The binder covers a patch of an arsenate reductase-like protein from Gammaproteobacteria where exposed strands meet short helical stretches and loops, mixing hydrophobic and charged side chains. All structures and outcomes here are computed rather than measured, so real binding may differ.

Target: MMTLFGIPQCDTVKKARAWLVDHGVDYLFHDYKKAGVPEDLLDRWLAEFGWETVINRRGTSWRRLPQAERDAMTTTLARAAALNNPSLIKRPILVSDDVTLVGFDPEQWQHALIQEAINQ

Starting nanobody, numbered sequentially rather than by an antibody scheme: QVQLVESGGGMVQPGGSLRLSCAASGFTISDYSMSWVRRAPGKGPEWVSVIQGSSGKKSYADSVEGRFTISRDNAKNTLYLQMNSLKPEDTALYYCARYDASSGRGFAYWGQGTQVTVSS

This is the structural model for those sequences.
């Protein structure tokens, strides 16, 4: 079973959910804003991808951080900021048994579905 | 070996209460974020509640907030869901789940589920 993490009001998340439905994917949706981000998963994502990939630096949540904090950003600071404000985390994130995909990319996602079908 | 075993489901009238249990073995539940997820007949999975591993912070879906309470007994290594003021819409198969930061999976393990049926 796959899990889609995000914020339901986000247009990209809505597109990703529609894509999963159209491709017959059984998935759980995890709302960052309601459920918070799972602390242990956030740690894994930061270690695997680096904070620069995990953190959305193009949104208002990033721009509202103090300049000094943005300039001195580290994995430790990114973890604390994202736990306090999950809107800082890129969305969507799709997690399966085999792969974690950060951001919605239909071509990449279709390749991942084919690969999981082969591996079953 | 990681195992999750749900119990405590049953048939109940609207307005009634049930307490679900999830007995965990093979890991310490306080080390991981733990969730309750439900699947209603003919529907995809829906997140219900989460308790964070390290912080112990609790979160709920809007549909159950104020009626359901997630908790854990670390000495018994058991997760609970107290369900009050039950509605027909709460009819579902209820699963507990663990996020798995150590294996790179979003939801590494699900139990078999326990059925909750709310009807007049």
């Amino acid at each position: 079973m796959m899990t889609l993490f995000g914020i339901p009001q986000c247009d990209t998340v809505k597109k990703a959910r529609a894509w999963l439905v159209d491709h017959g994917v059984d998935y759980l949706f995890h709302d960052y804003k309601k459920a918070g981000v799972p602390e242990d998963l956030l740690d894994r994502w930061l270690a695997e991808f680096g904070w620069e990939t995990v953190i959305n630096r193009r949104g208002t949540s990033w721009r509202r951080l103090p300049q000094a904090e943005r300039d001195a950003m580290t994995t430790t600071l990114a973890r604390a900021a994202a736990l306090n404000n999950p809107s800082l985390i890129k969305r969507p994130i799709l997690v399966s048994d085999d792969v974690t995909l950060v951001g919605f990319d239909p071509e990449q996602w279709q390749h991942a579905l084919i690969q999981e079908a082969i591996n079953q | 070996q990681v195992q999750l075993v749900e119990s405590g489901g049953g048939m109940v009238q609207p307005g009634g209460s049930l307490r679900l249990s999830c007995a965990a073995s093979g890991f310490t539940i306080s080390d991981y974020s733990m969730s309750w997820v439900r699947r209603a007949p003919g529907k995809g999975p829906e997140w219900v509640s989460v308790i964070q591993g390290s912080s112990g912070k609790k979160s709920y879906a809007d549909s159950v907030e104020g009626r359901f309470t997630i908790s854990r007994d670390n000495a018994k290594n058991t997760l609970y869901l107290q369900m009050n003021s039950l509605k027909p819409e709460d009819t579902a198969l209820y699963y507990c789940a663990r996020y798995d930061a150590s294996s790179g999976r979003g939801f590494a393990y699900w139990g078999q589920g326990t059925q909750v049926t709310v009807s007049s």

Initially, the binder's framework lay against target M1, L28, K34 and A35. CDR1 and CDR2 hydrogen-bonded to target D40 and E39, while CDR3 reached target F5, H30, P38 and L41.

The first design combined S59M in CDR2 with Y99E in CDR3, and the predicted effect on complex formation was about nil. Methionine traded a hydrogen bond for packing along target K34 to G36, while glutamate gave up the tyrosine's contacts with target F5, H30, P38 and L41. The effects may have cancelled, and neither edit was kept.

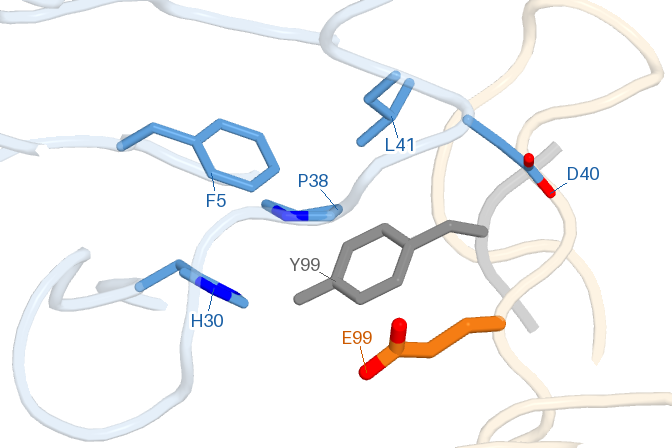
Y99E, with the old side chain gray, the new one orange, and target F5, H30, P38 and L41 blue. Dashes in these pictures mark polar contacts in a single prediction; a bond that most other predictions lack is treated as absent in the text.

F107W in CDR3 left the binder on par with the start in modelled binding. The larger ring rested on target T3 and L28, which phenylalanine had only grazed, but binder S55 lost its backbone hydrogen bond to target E39. The edit was dropped.

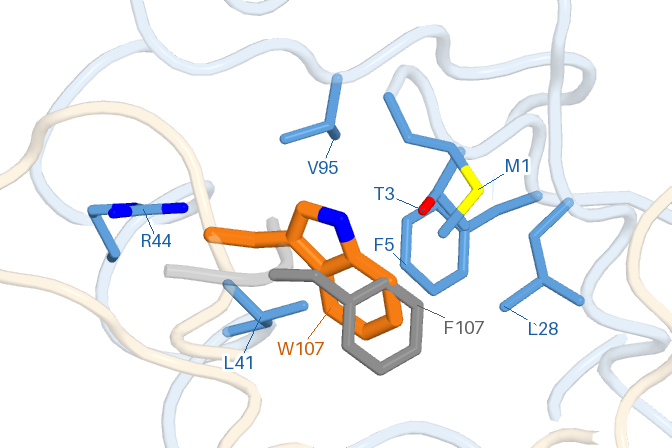
F107W near target T3, F5 and L28.

With S33F in CDR1, G53F in CDR2 and Y99V, predicted affinity decreased. The edits removed the side chains that had hydrogen-bonded to target D40 and H30. The binder could not be placed reliably, so contacts cannot explain the loss.

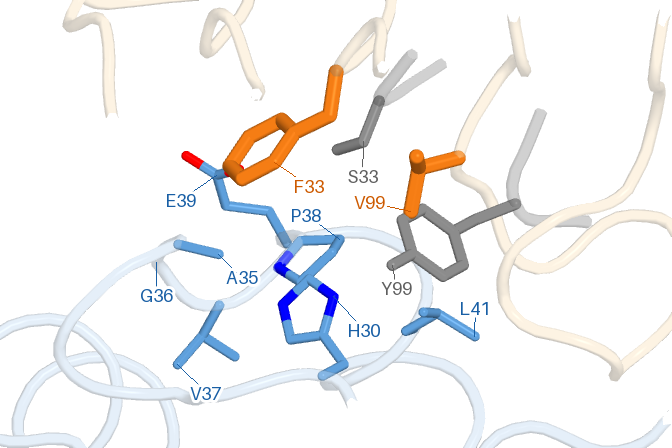
S33F and Y99V near target H30, P38 and L41.

Were the binder to take on S103Q in CDR3, the expected result would be no change in binding. Serine and glutamine both merely brushed target R44, and the start remained the best design so far.

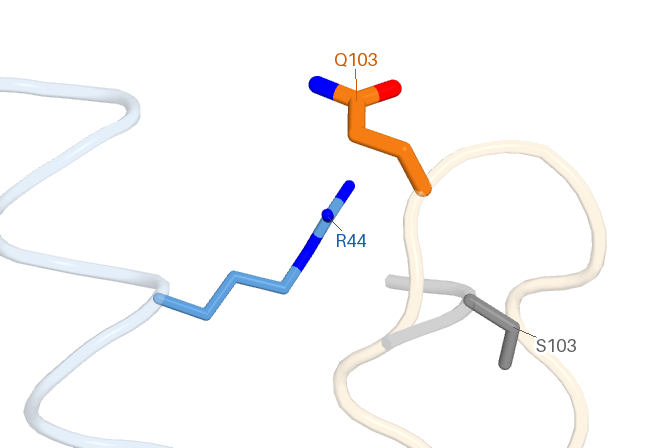
S103Q beside target R44.

Per the model, S54R with S59H, both in CDR2, probably enhanced recognition of the target. Arginine lost the serine's hydrogen bonds to target E39, and histidine exchanged a bond to the target A35 backbone for added packing on G36. These contacts do not readily explain the gain, but this became the best design so far.

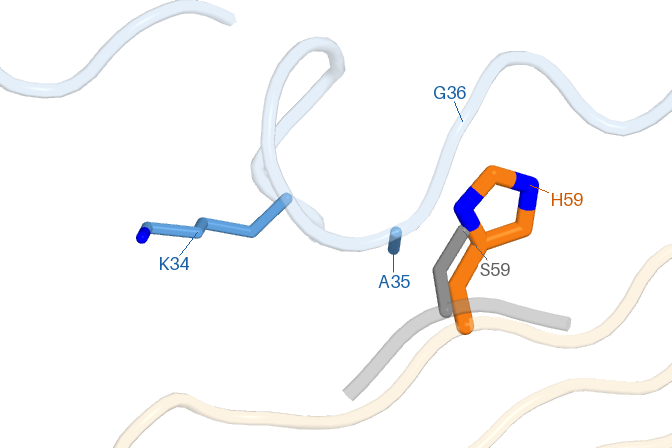
S59H beside target K34, A35 and G36.

Next came H59F, Y99T and the CDR3 edit R105Y, whose computed consequence for complex formation was a large loss. Binder Y99 had touched five target residues, and no dependable pose emerged for the new design. Blaming its removal is tempting, but the design containing Y99E had been tolerated.

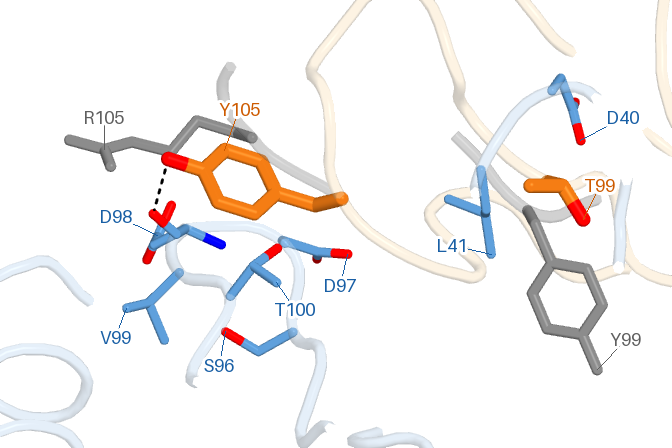
Y99T and R105Y near target D40, L41, D97 and D98.

In predicted binding, F107L was level with the best design so far. Leucine leaned on target L28 where phenylalanine had met D97, and binder G104 and R105 gained hydrogen bonds to target T100 and D97. The loop apparently resettled without net benefit, and the edit was not kept.

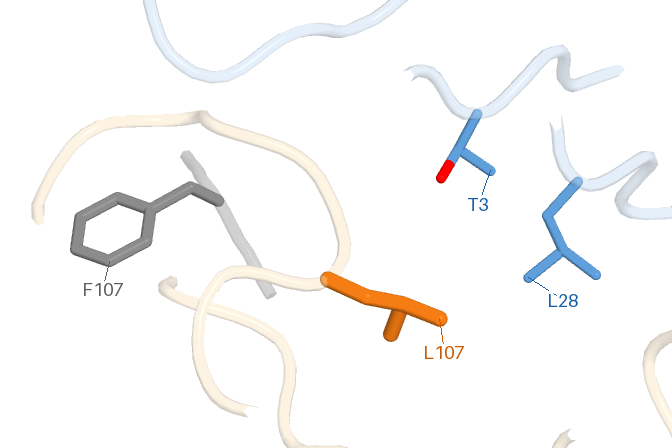
F107L near target T3 and L28, with the old binder laid onto the new pose.

The S33W variant's modelled affinity decreased. Tryptophan spread over target A35 to P38, but the serine's hydrogen bonds to target D40 disappeared. The binder also shifted, and its Q52 let go of the backbone of target V37 and E39. The added packing presumably did not repay those polar losses.

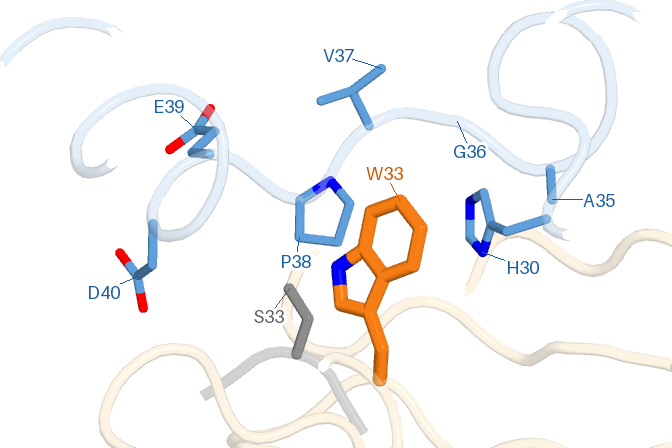
S33W along target A35 to D40.

Taking on H59Y, S102I in CDR3 and R105H was expected to bring no change in binding. Tyrosine extended the histidine's packing to target K34, positions 102 and 105 stayed at the fringe, and binder A101 lost touch with target D40. None of the edits was carried forward.

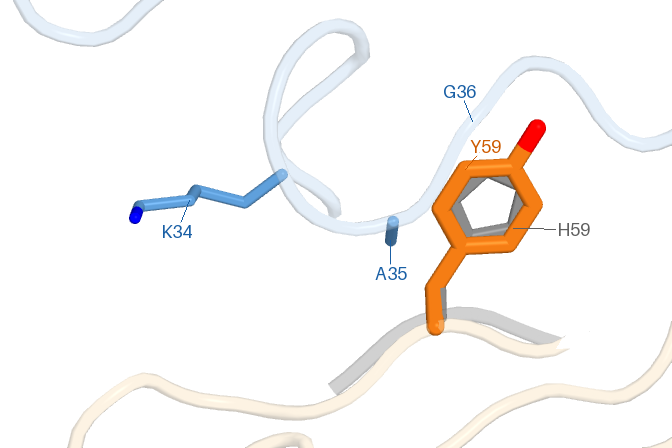
H59Y beside target K34, A35 and G36.

According to the model, S33W, H59S and the CDR3 edit G106A together probably improved recognition. Tryptophan covered target G36 to P38, again with a shifted pose and at the cost of binder Q52's hydrogen bonds. This time the restored serine bonded to the target K34 backbone, and alanine set its methyl against target T3 and F5, where glycine had made little contact anywhere. Binder R105 also formed a salt bridge with target D97. All three edits were carried forward.

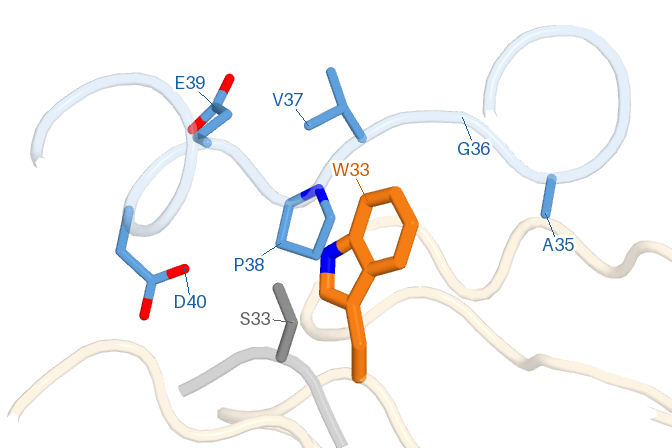
S33W near target G36, V37, P38 and E39.

F107L was tried on this new background, and the predicted consequence was a large gain. Leucine made less contact with target L28 than phenylalanine had, but the backbones of binder S103 and G104 now hydrogen-bonded to target R44. A smaller, nonaromatic side chain may have let CDR3 settle against that arginine. This once neutral edit joined the best design so far.

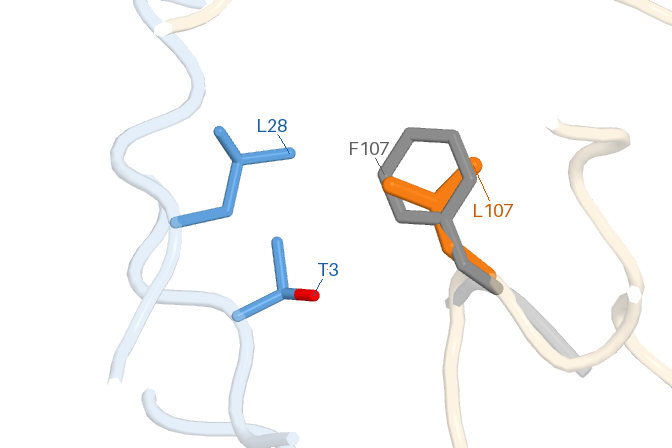
F107L beside target T3 and L28.

L107H made the binder far inferior to the best design so far in computed binding. Histidine pressed on target L28, as phenylalanine had, and the bonds from binder S103 and G104 to target R44 vanished. That suggests the loop's seating mattered more than direct contact at position 107.

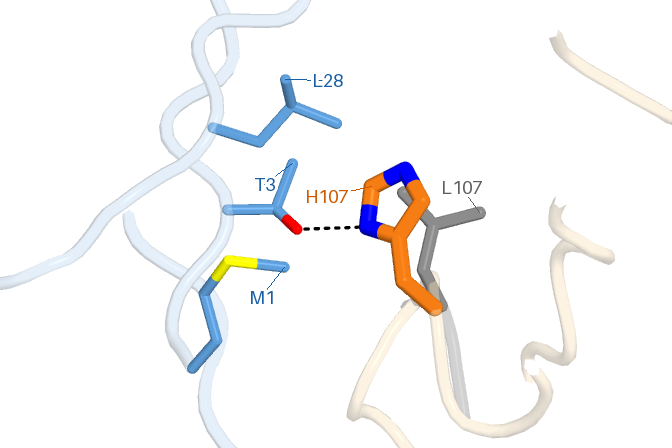
L107H near target M1, T3 and L28.

The W33S variant's predicted affinity fell sharply. Serine regained target D40 and binder Q52 recovered its bonds, but the cover over target G36 to P38 was gone, as were the bonds from binder S59 and Y99 to target K34 and H30. This arrangement apparently depended on the tryptophan that had hurt an earlier one.

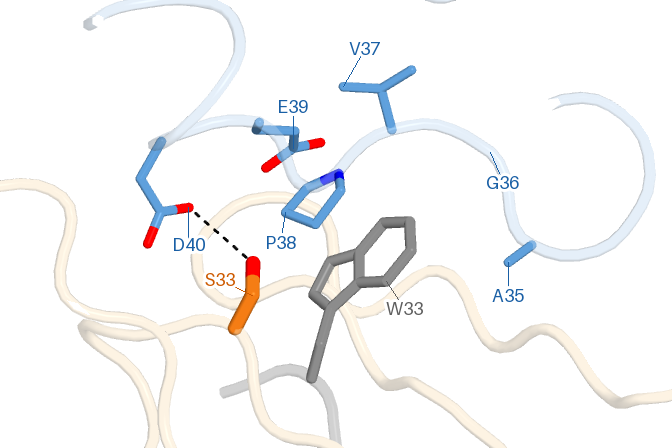
W33S along target A35 to D40.

Were the binder to adopt S59N, S103P and A106L, a large loss of binding would be expected. Asparagine kept the serine's hydrogen bond and leucine additionally reached target L41, but positions 103 and 104 no longer bonded to target R44. Proline's rigidity or leucine's bulk could have distorted the loop, though neither was tested alone.

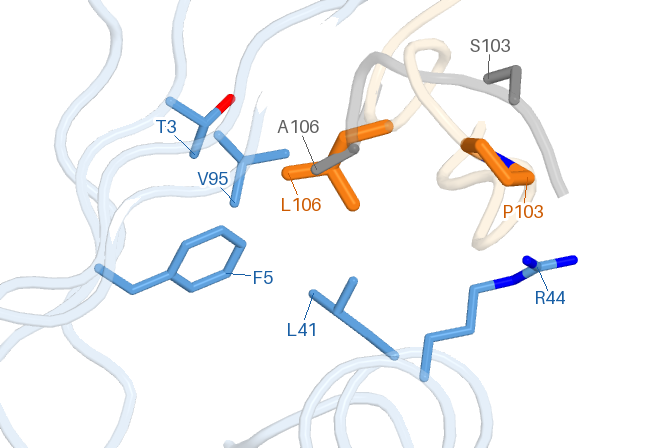
A106L and S103P near target T3, F5, L41 and R44.

Per the model, A101W in CDR3 with R105M probably impaired recognition severely. Tryptophan reached target P38 but lacked the alanine's contact with target D40 and its backbone bond to target R44. Methionine still touched target D97 but, being uncharged, could not form the salt bridge. Either edit could have been responsible.

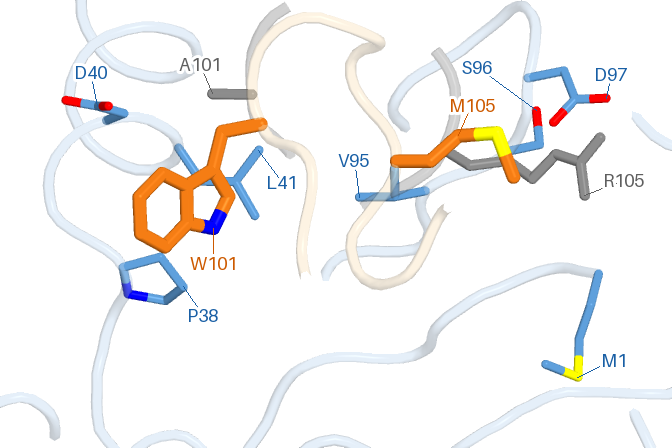
A101W and R105M near target P38, D40, L41 and D97.

For W33S with the CDR2 edit S55T, the computed effect on complex formation was a large loss. No trustworthy pose was available to inspect. Binder S55 had held no steady contact, and W33S alone had already been very costly, so losing the tryptophan is the likelier cause.

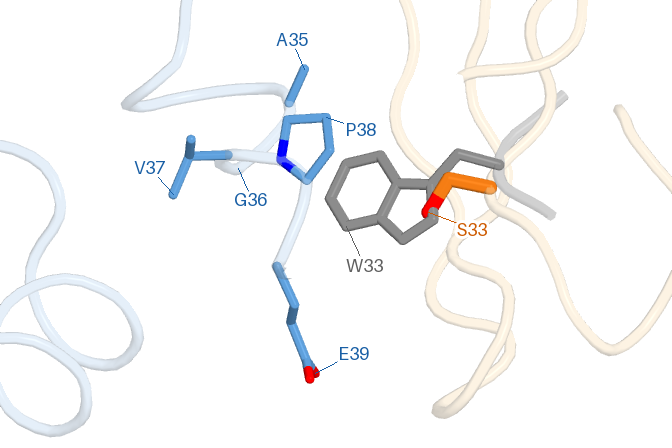
W33S beside target A35 to E39.

A106G left the binder far below the best design so far in predicted binding. Glycine only skimmed target T3 and V95, giving up the alanine's packing on target T3 and F5, and binder G104 lost its bond to target R44. The methyl probably both filled a small space and steadied the loop.

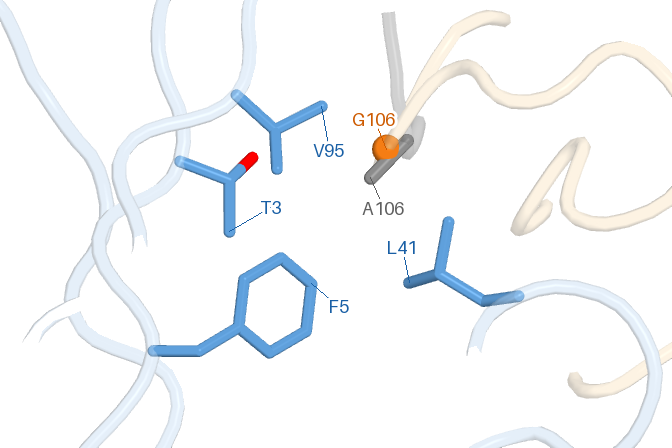
A106G near target T3, F5 and V95.

The best design overall carried S33W, S54R, G106A and F107L, with position 59 back to serine. It was predicted to bind far better than the start, with a confidently modelled interface.

Final nanobody: QVQLVESGGGMVQPGGSLRLSCAASGFTISDYWMSWVRRAPGKGPEWVSVIQGRSGKKSYADSVEGRFTISRDNAKNTLYLQMNSLKPEDTALYYCARYDASSGRALAYWGQGTQVTVSS

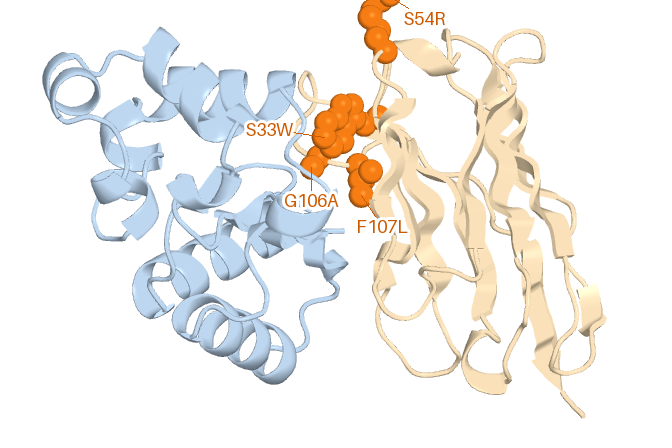
The final complex, with the target pale blue, the binder pale orange and side chains that differ from the start as orange spheres.

For this target, the predictions favor tryptophan at binder position 33 over target G36 to P38, alanine at 106 against target T3 and F5, and leucine at 107, with the CDR3 backbone bonded to target R44. They favor these as a set, since neither the tryptophan nor the leucine helped when first tried alone. Binder R54 came with a gain, but its own contribution was never isolated.

Around that core, the favored design kept binder S59 on the target K34 backbone, Y99 on target H30 and P38, a small A101 by target D40 and L41, and a positive R105 opposite target D97. Its framework supplied hydrophobic contacts with target M1, L28 and A35 and salt bridges to target D26 and K34. Once that arrangement is in place, the predictions disfavor serine at 33, glycine at 106, histidine at 107, and combinations that bring bulk or proline into CDR3 at the expense of its bonds to target R44.